# Mutating a nanobody against an AlpA family phage regulatory protein

The target was an AlpA family phage regulatory protein from Acinetobacter.

Target sequence: MDQVIDRNENVLTESIEEPEAHSTVHIKPFLLSYNTVCKLLDIERNALRNLMKRDNQFPTPLKMGTSRQAAVYFDREEIEAWYQGFKERCRGQNEKI

Starting nanobody, numbered sequentially along the chain: QVQLQESGGGLVQAGGSLRLSCAASAASLDDYAVGWYRQAPGKERAAAAAANTKGRSYAADSVKGRFTISRDNAKNTVYLQMNSLKPEDTAVYYCAATNIYDPDDQYWGQGTQVTVSS

Folding the sequences together gives this model.
Amino acid sequence: MDQVIDRNENVLTESIEEPEAHSTVHIKPFLLSYNTVCKLLDIERNALRNLMKRDNQFPTPLKMGTSRQAAVYFDREEIEAWYQGFKERCRGQNEKI
Amino acid sequence: QVQLQESGGGLVQAGGSLRLSCAASAASLDDYAVGWYRQAPGKERAAAAAANTKGRSYAADSVKGRFTISRDNAKNTVYLQMNSLKPEDTAVYYCAATNIYDPDDQYWGQGTQVTVSS
Repeated sequence: MDQVIDRNENVLTESIEEPEAHSTVHIKPFLLSYNTVCKLLDIERNALRNLMKRDNQFPTPLKMGTSRQAAVYFDREEIEAWYQGFKERCRGQNEKI
Repeated sequence: QVQLQESGGGLVQAGGSLRLSCAASAASLDDYAVGWYRQAPGKERAAAAAANTKGRSYAADSVKGRFTISRDNAKNTVYLQMNSLKPEDTAVYYCAATNIYDPDDQYWGQGTQVTVSS
């Protein structure tokens, strides 16, 4: 017996708890550090620097930090808009990050 | 290497206005994100306003609508227009710049005092 029952109550069984954990811990900041942008794009800092130099549509950061490690921050909405535009260019043109 | 010098501070009555200037020398600010920070007595230095290299600007909630950052690349100068000043705006104001390609490359001015009397 499979579990039709599972329909939703289970969805997992076990699964139910996972979704809640995923959603309740995550916070989406408005301002992204240099390192956070690197993580979102899955690239190293040197590659982010080169991307900023060669793609004049890529956002540049704001000077809002007070520490050496977090001296500047990118606006999340600008990064997301750039990424949506990049995806559209990839559909219509041959571009890579 | 960039050298930053602030000017335009002083004593002003509440409700008044001041315009701070930050002149950069020794290198261009073209590739630098810029900002104005302030430090009130007994408090930590905090960002008041910031601008990136592409015309985006930001102001802290406490000064939003009253303070405006701008930059004039031809004069290699950053400005802070401060309107509707309040006594709680009394602080030393610092200009700062950080290289957008190397965030560890940053520079600070020596500060200019702004005092707002009631």

All structures and binding outcomes here were computed predictions, and none was checked by experiment.

## Contacts around target M64 and T60

The first mutant carried Y58->W in the binder's CDR2 loop, where tyrosine lay against target M64. With this mutation, the binder's predicted hold on the target loosened. Tryptophan still reached M64, but the pose shifted. Although new contacts formed elsewhere, binder A33 left target L62, and binder Y37 lost its hydrogen bond to the backbone of target K63. The larger ring probably fitted only by displacing the binder. The starting design remained the reference, the best design so far and the basis for the next mutant.

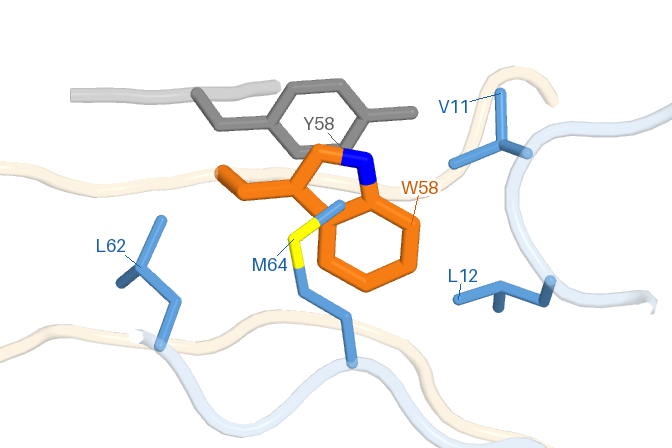
Y58->W is shown near target L62 and M64, with the old side chain gray, the new one orange and target residues blue. Each close-up shows one of several predicted models, with close polar atoms joined by dashes; the discussion ignores those that don't recur across predictions.

In CDR3, I100->M replaced an isoleucine that nestled against target M52, T60 and P61. Where this mutation was made, predicted affinity fell sharply. No reliable pose emerged, so there were no new contacts to inspect. Both residues are hydrophobic, which suggested that shape mattered: compact, branched isoleucine may have filled this spot better than a long, flexible methionine could.

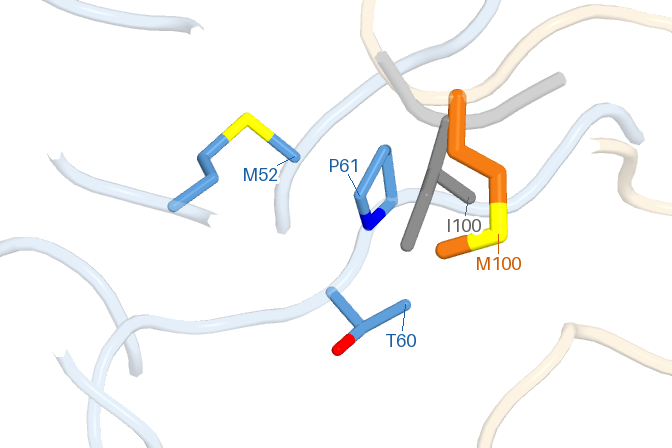
I100->M is shown with target M52, T60 and P61.

K54->N changed a CDR2 lysine that hydrogen-bonded to the backbone of target N56 and F58 and leaned on target T60. My read of the prediction was a large loss in affinity. The mutant could not be placed on the target with confidence. Asparagine can also donate hydrogen bonds, but it was probably too short to reach the backbone carbonyls available to lysine's charged tip.

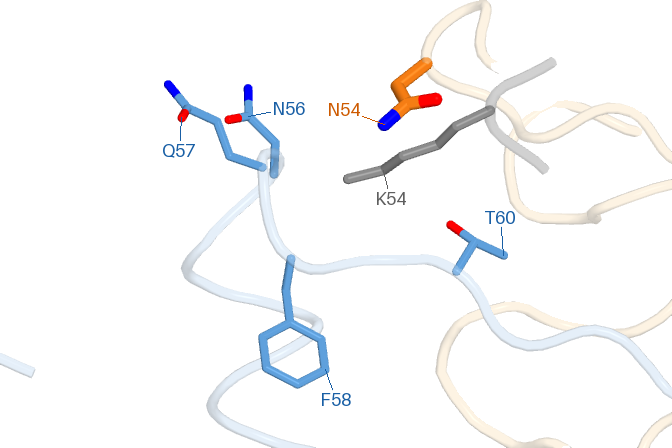
K54->N is shown with target N56, Q57, F58 and T60.

## CDR1, away from the contact surface

D30->S removed a negative charge from a binder position that had no consistent contact with the target. The prediction: essentially no change in binding. Serine made no lasting contact either, which probably explained the tolerance. Elsewhere, binder Y58 picked up contact with target L62 and a hydrogen bond to target D75, without evident benefit. The mutation was not carried forward.

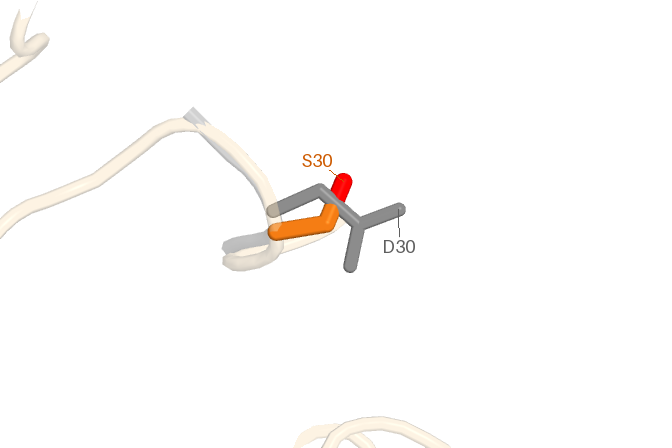
D30->S is shown with the old binder laid onto the new pose and no target residue near enough to draw.

## Facing the target loop from T60 to M64

A51->Y put an aromatic ring in place of a CDR2 alanine that only grazed target L62. With tyrosine there, the modelled hold became much looser, and no trustworthy pose was found. A slight contact need not mean that there is room to fill. The alanine may have been hemmed in by the nanobody's own residues.

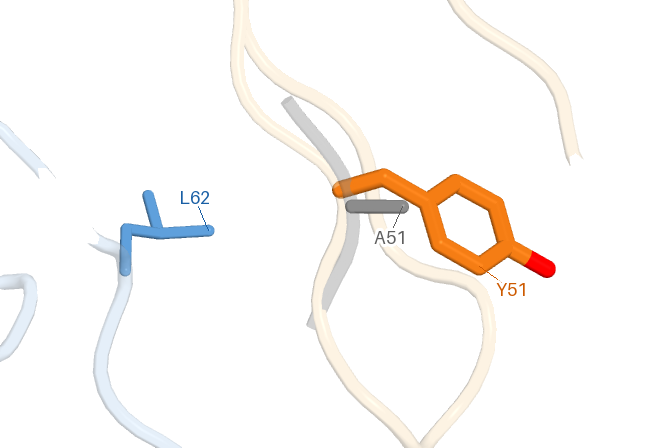
A51->Y is shown beside target L62.

T98->E altered a CDR3 threonine that hydrogen-bonded to target K63 and sat against both K63 and V72. Where glutamate was introduced, computed affinity dropped steeply, and the binder's position became uncertain. An acid near a lysine can form a salt bridge, but only if the geometry allows it. Glutamate was probably too long, or too costly to bury beside the hydrophobic valine.

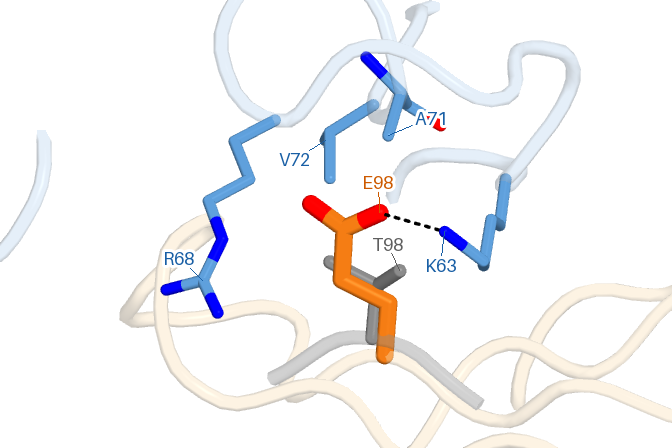
T98->E is shown with target K63, R68, A71 and V72.

A51->W returned to the binder alanine that brushed target L62. I read this prediction as a major loss in affinity. As with tyrosine, no dependable complex emerged. Together, the two mutants suggested that this position lacked space for a large ring, though they left smaller replacements untested.

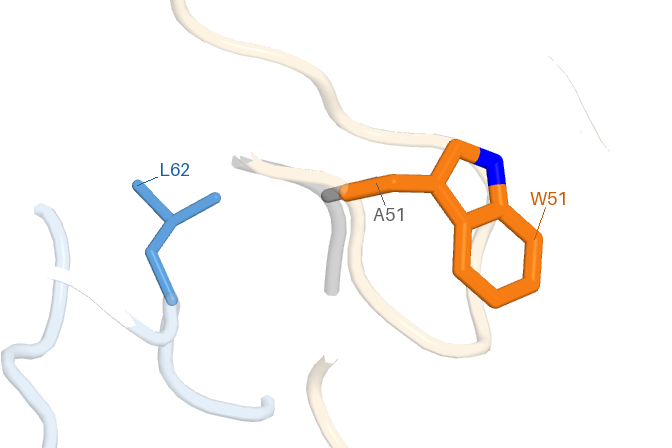
A51->W is shown beside target L62, with the mutant laid onto the earlier design's pose.

N52->V replaced a CDR2 asparagine that hydrogen-bonded to the backbone of target T60 and touched target L62. The computed result: a worse binder. Valine made no stable target contact, and the pose moved. Binder R56 and Q106 found new hydrogen bonds to the target backbone, while binder T53 lost a bond to target T60 and binder Y37 lost its bond to target K63. Valine's side chain cannot hydrogen-bond, so the mutation may have removed an anchor that positioned CDR2.

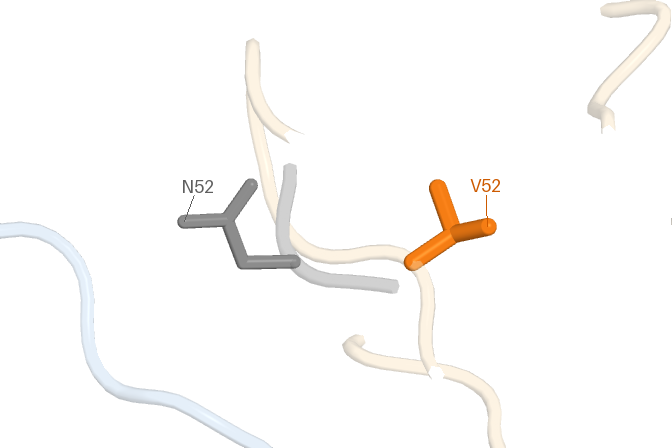
N52->V is shown with the old binder laid onto the new pose and no target residue within drawing range.

Y58->I, also made on the starting design, revisited the binder tyrosine resting on target M64. With isoleucine there, the predicted hold tightened. The new side chain contacted both target L62 and M64, although binder R56 lost its salt bridge to target E78 and its packing against target D75. Taken with the tryptophan mutant, this suggested that the leucine and methionine patch suited a compact aliphatic group better than a broad ring. This mutant became the reference.

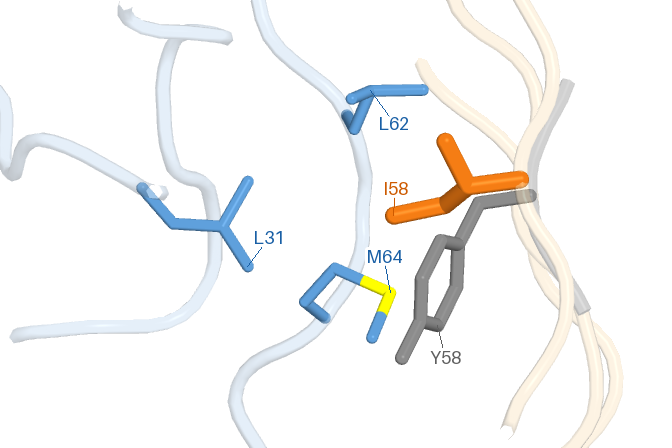
Y58->I is shown with target L31, L62 and M64.

## The target helix at M52 and the neighboring loop

Y101->F removed the hydroxyl from a CDR3 tyrosine that, in the new reference, lay against target M52 and K53. Where this mutation was made, predicted affinity slipped a long way. Phenylalanine kept both contacts and added target R49. Farther off, binder R56 regained its bridge to target E78, binder A50 left target L62, and the backbone of binder T53 lost its hydrogen bond to target T60. The hydroxyl had shown no bond to the target, so the contacts did not readily explain so large a loss.

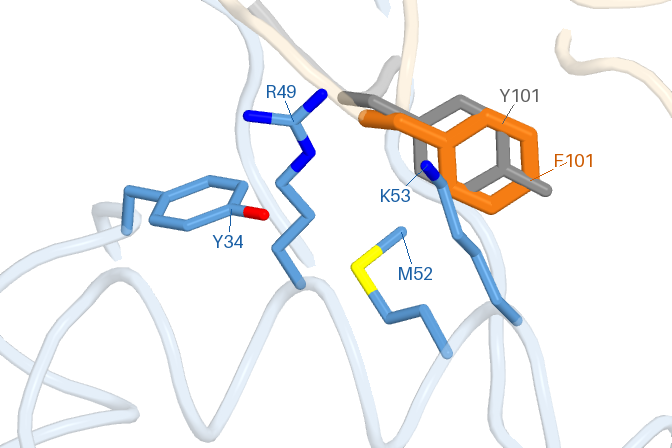
Y101->F is shown with target Y34, R49, M52 and K53.

N52->D gave a negative charge to the binder position that bonded to the backbone of target T60 and touched target L62. My read here was a large predicted loss in affinity. Aspartate still touched L62 and hydrogen-bonded to T60, but no longer to its backbone. Among other rearrangements, binder A33 and A50 both lost L62. Like valine, aspartate lacks asparagine's side-chain hydrogen-bond donor, a plausible common cause for the two results.

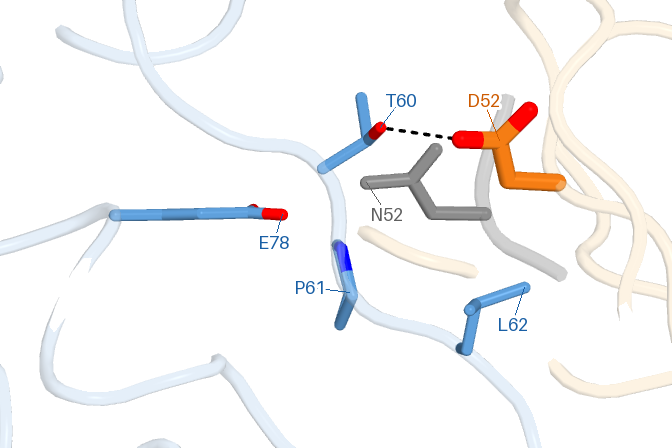
N52->D is shown with target T60, P61, L62 and E78.

Y101->W enlarged the binder ring lying on target M52 and K53. The prediction: a much worse binder. Tryptophan retained those contacts and its backbone hydrogen-bonded to target R49, but neighboring binder I100 lost touch with M52. Crowding could have contributed here, though it could not account for phenylalanine. The site may have needed tyrosine's particular combination of size and polar tip.

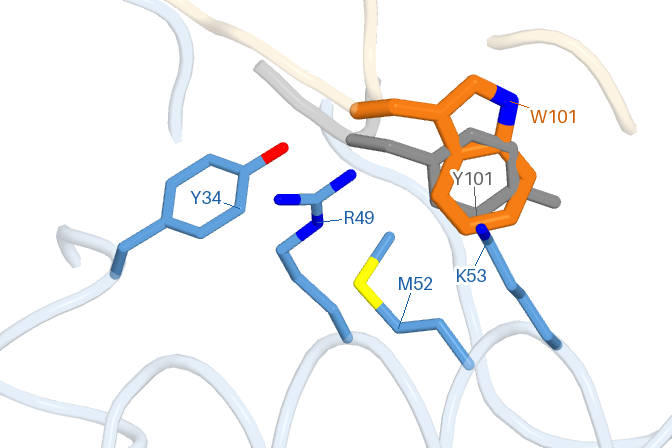
Y101->W is shown with target Y34, R49, M52 and K53.

## Around target T60, L62 and K63

G35->D added an acidic side chain at a CDR1 glycine that made only glancing contact with target K63. With aspartate there, the modelled hold weakened greatly, and no convincing pose remained. Glycine may have left space that the target lysine or the binder's own packing required, so that crowding outweighed any attraction between the charges.

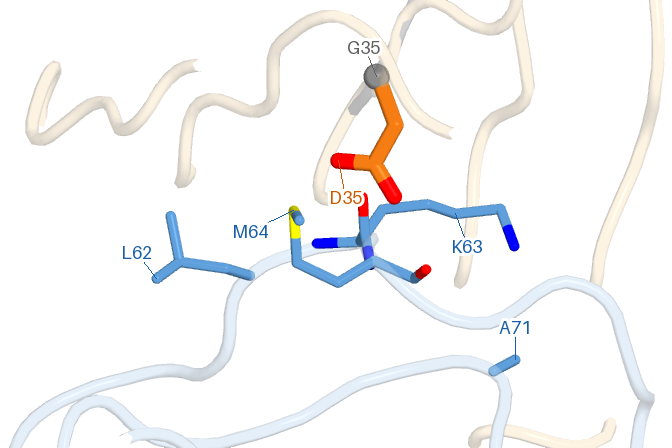
G35->D is shown with target L62, K63, M64 and A71, with the mutant laid onto the earlier design's pose.

T53->N changed a CDR2 threonine that hydrogen-bonded to target T60 through both its backbone and its side chain. Where asparagine took its place, expected affinity fell far below that of the reference. The new residue had no persistent target contact, the pose shifted, and binder Y37 lost its bonds to the backbone of target K63 and G65. Threonine's short reach probably set a spacing that another polar residue could not reproduce.

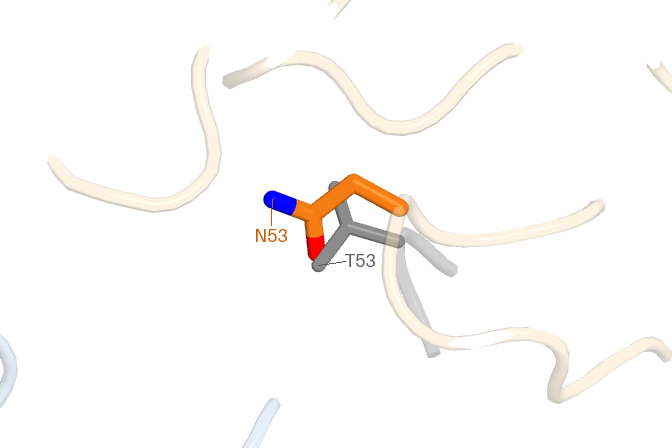
T53->N is shown with the old binder laid onto the new pose and no target residue close enough to include.

S57->G removed the side chain of a CDR2 serine that scarcely met target L62. I read the prediction as a loss in affinity. Glycine had no regular target contact, and binder A33 lost L62, although binder R56 recovered its bridge to target E78. The effect was probably indirect, with glycine loosening a stretch of backbone that presented binder R56 and I58 to the target.

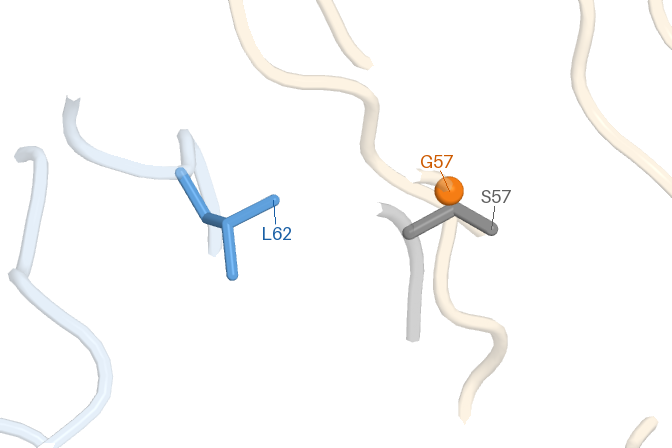
S57->G is shown beside target L62.

Q106->D, made on the reference carrying Y58->I, replaced a CDR3 glutamine that hydrogen-bonded to target K63 and touched target R68. The computed result: a better binder. Aspartate formed a salt bridge with K63. Binder R56 also regained its bridge to target E78, while binder P103 lost contact with target V72. The likely gain came from pairing the lysine with an acid at a workable distance, which binder positions 35 and 98 had apparently not offered. This mutant became the reference.

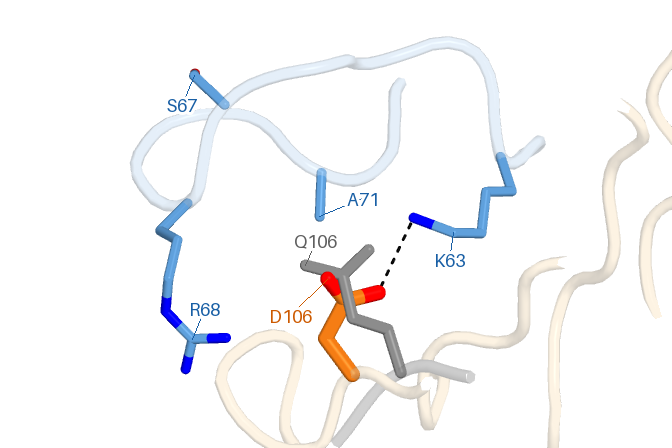
Q106->D is shown with target K63, S67, R68 and A71.

## The interface as a whole

The best design combined Y58->I and Q106->D. It was predicted to bind far better than the start, with moderate confidence in the modelled interface.

Final sequence: QVQLQESGGGLVQAGGSLRLSCAASAASLDDYAVGWYRQAPGKERAAAAAANTKGRSIAADSVKGRFTISRDNAKNTVYLQMNSLKPEDTAVYYCAATNIYDPDDDYWGQGTQVTVSS

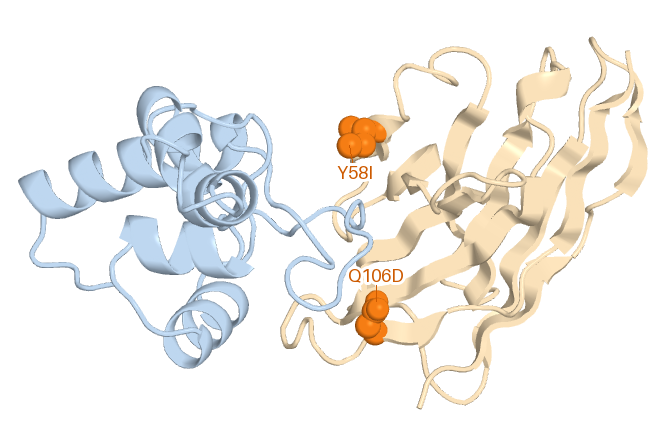
The whole final complex is shown with the target pale blue, the binder pale orange and the side chains from Y58->I and Q106->D as orange spheres.

The predictions favored a binder fitted closely to the target loop from T60 to T66. Target L62 and M64 suited compact hydrophobic partners, namely binder I58 and the alanines at 33, 47 and 50. Target K63 was best met by threonine at binder position 98 and aspartate at 106. The binder's framework residue Y37, which was never mutated, hydrogen-bonded to the loop's backbone.

Around target T60, the preferred binder residues were N52, T53 and K54, probably for their reach and hydrogen-bonding geometry, although N52 showed only packing in the final model. The helix bearing target M52 favored branched I100 and tyrosine at 101 in the binder. Binder R56 paired with target D75 and E78, but the E78 bridge appeared in both better and worse mutants and was a poor guide alone.

The predictions argued against large rings at binder position 51, tryptophan at 58, glycine at 57 and acids at 35 or 98. They also disfavored even the conservative-looking replacements tried at binder positions 52, 53, 100 and 101, where keeping the general chemical class was not enough to preserve the modelled fit.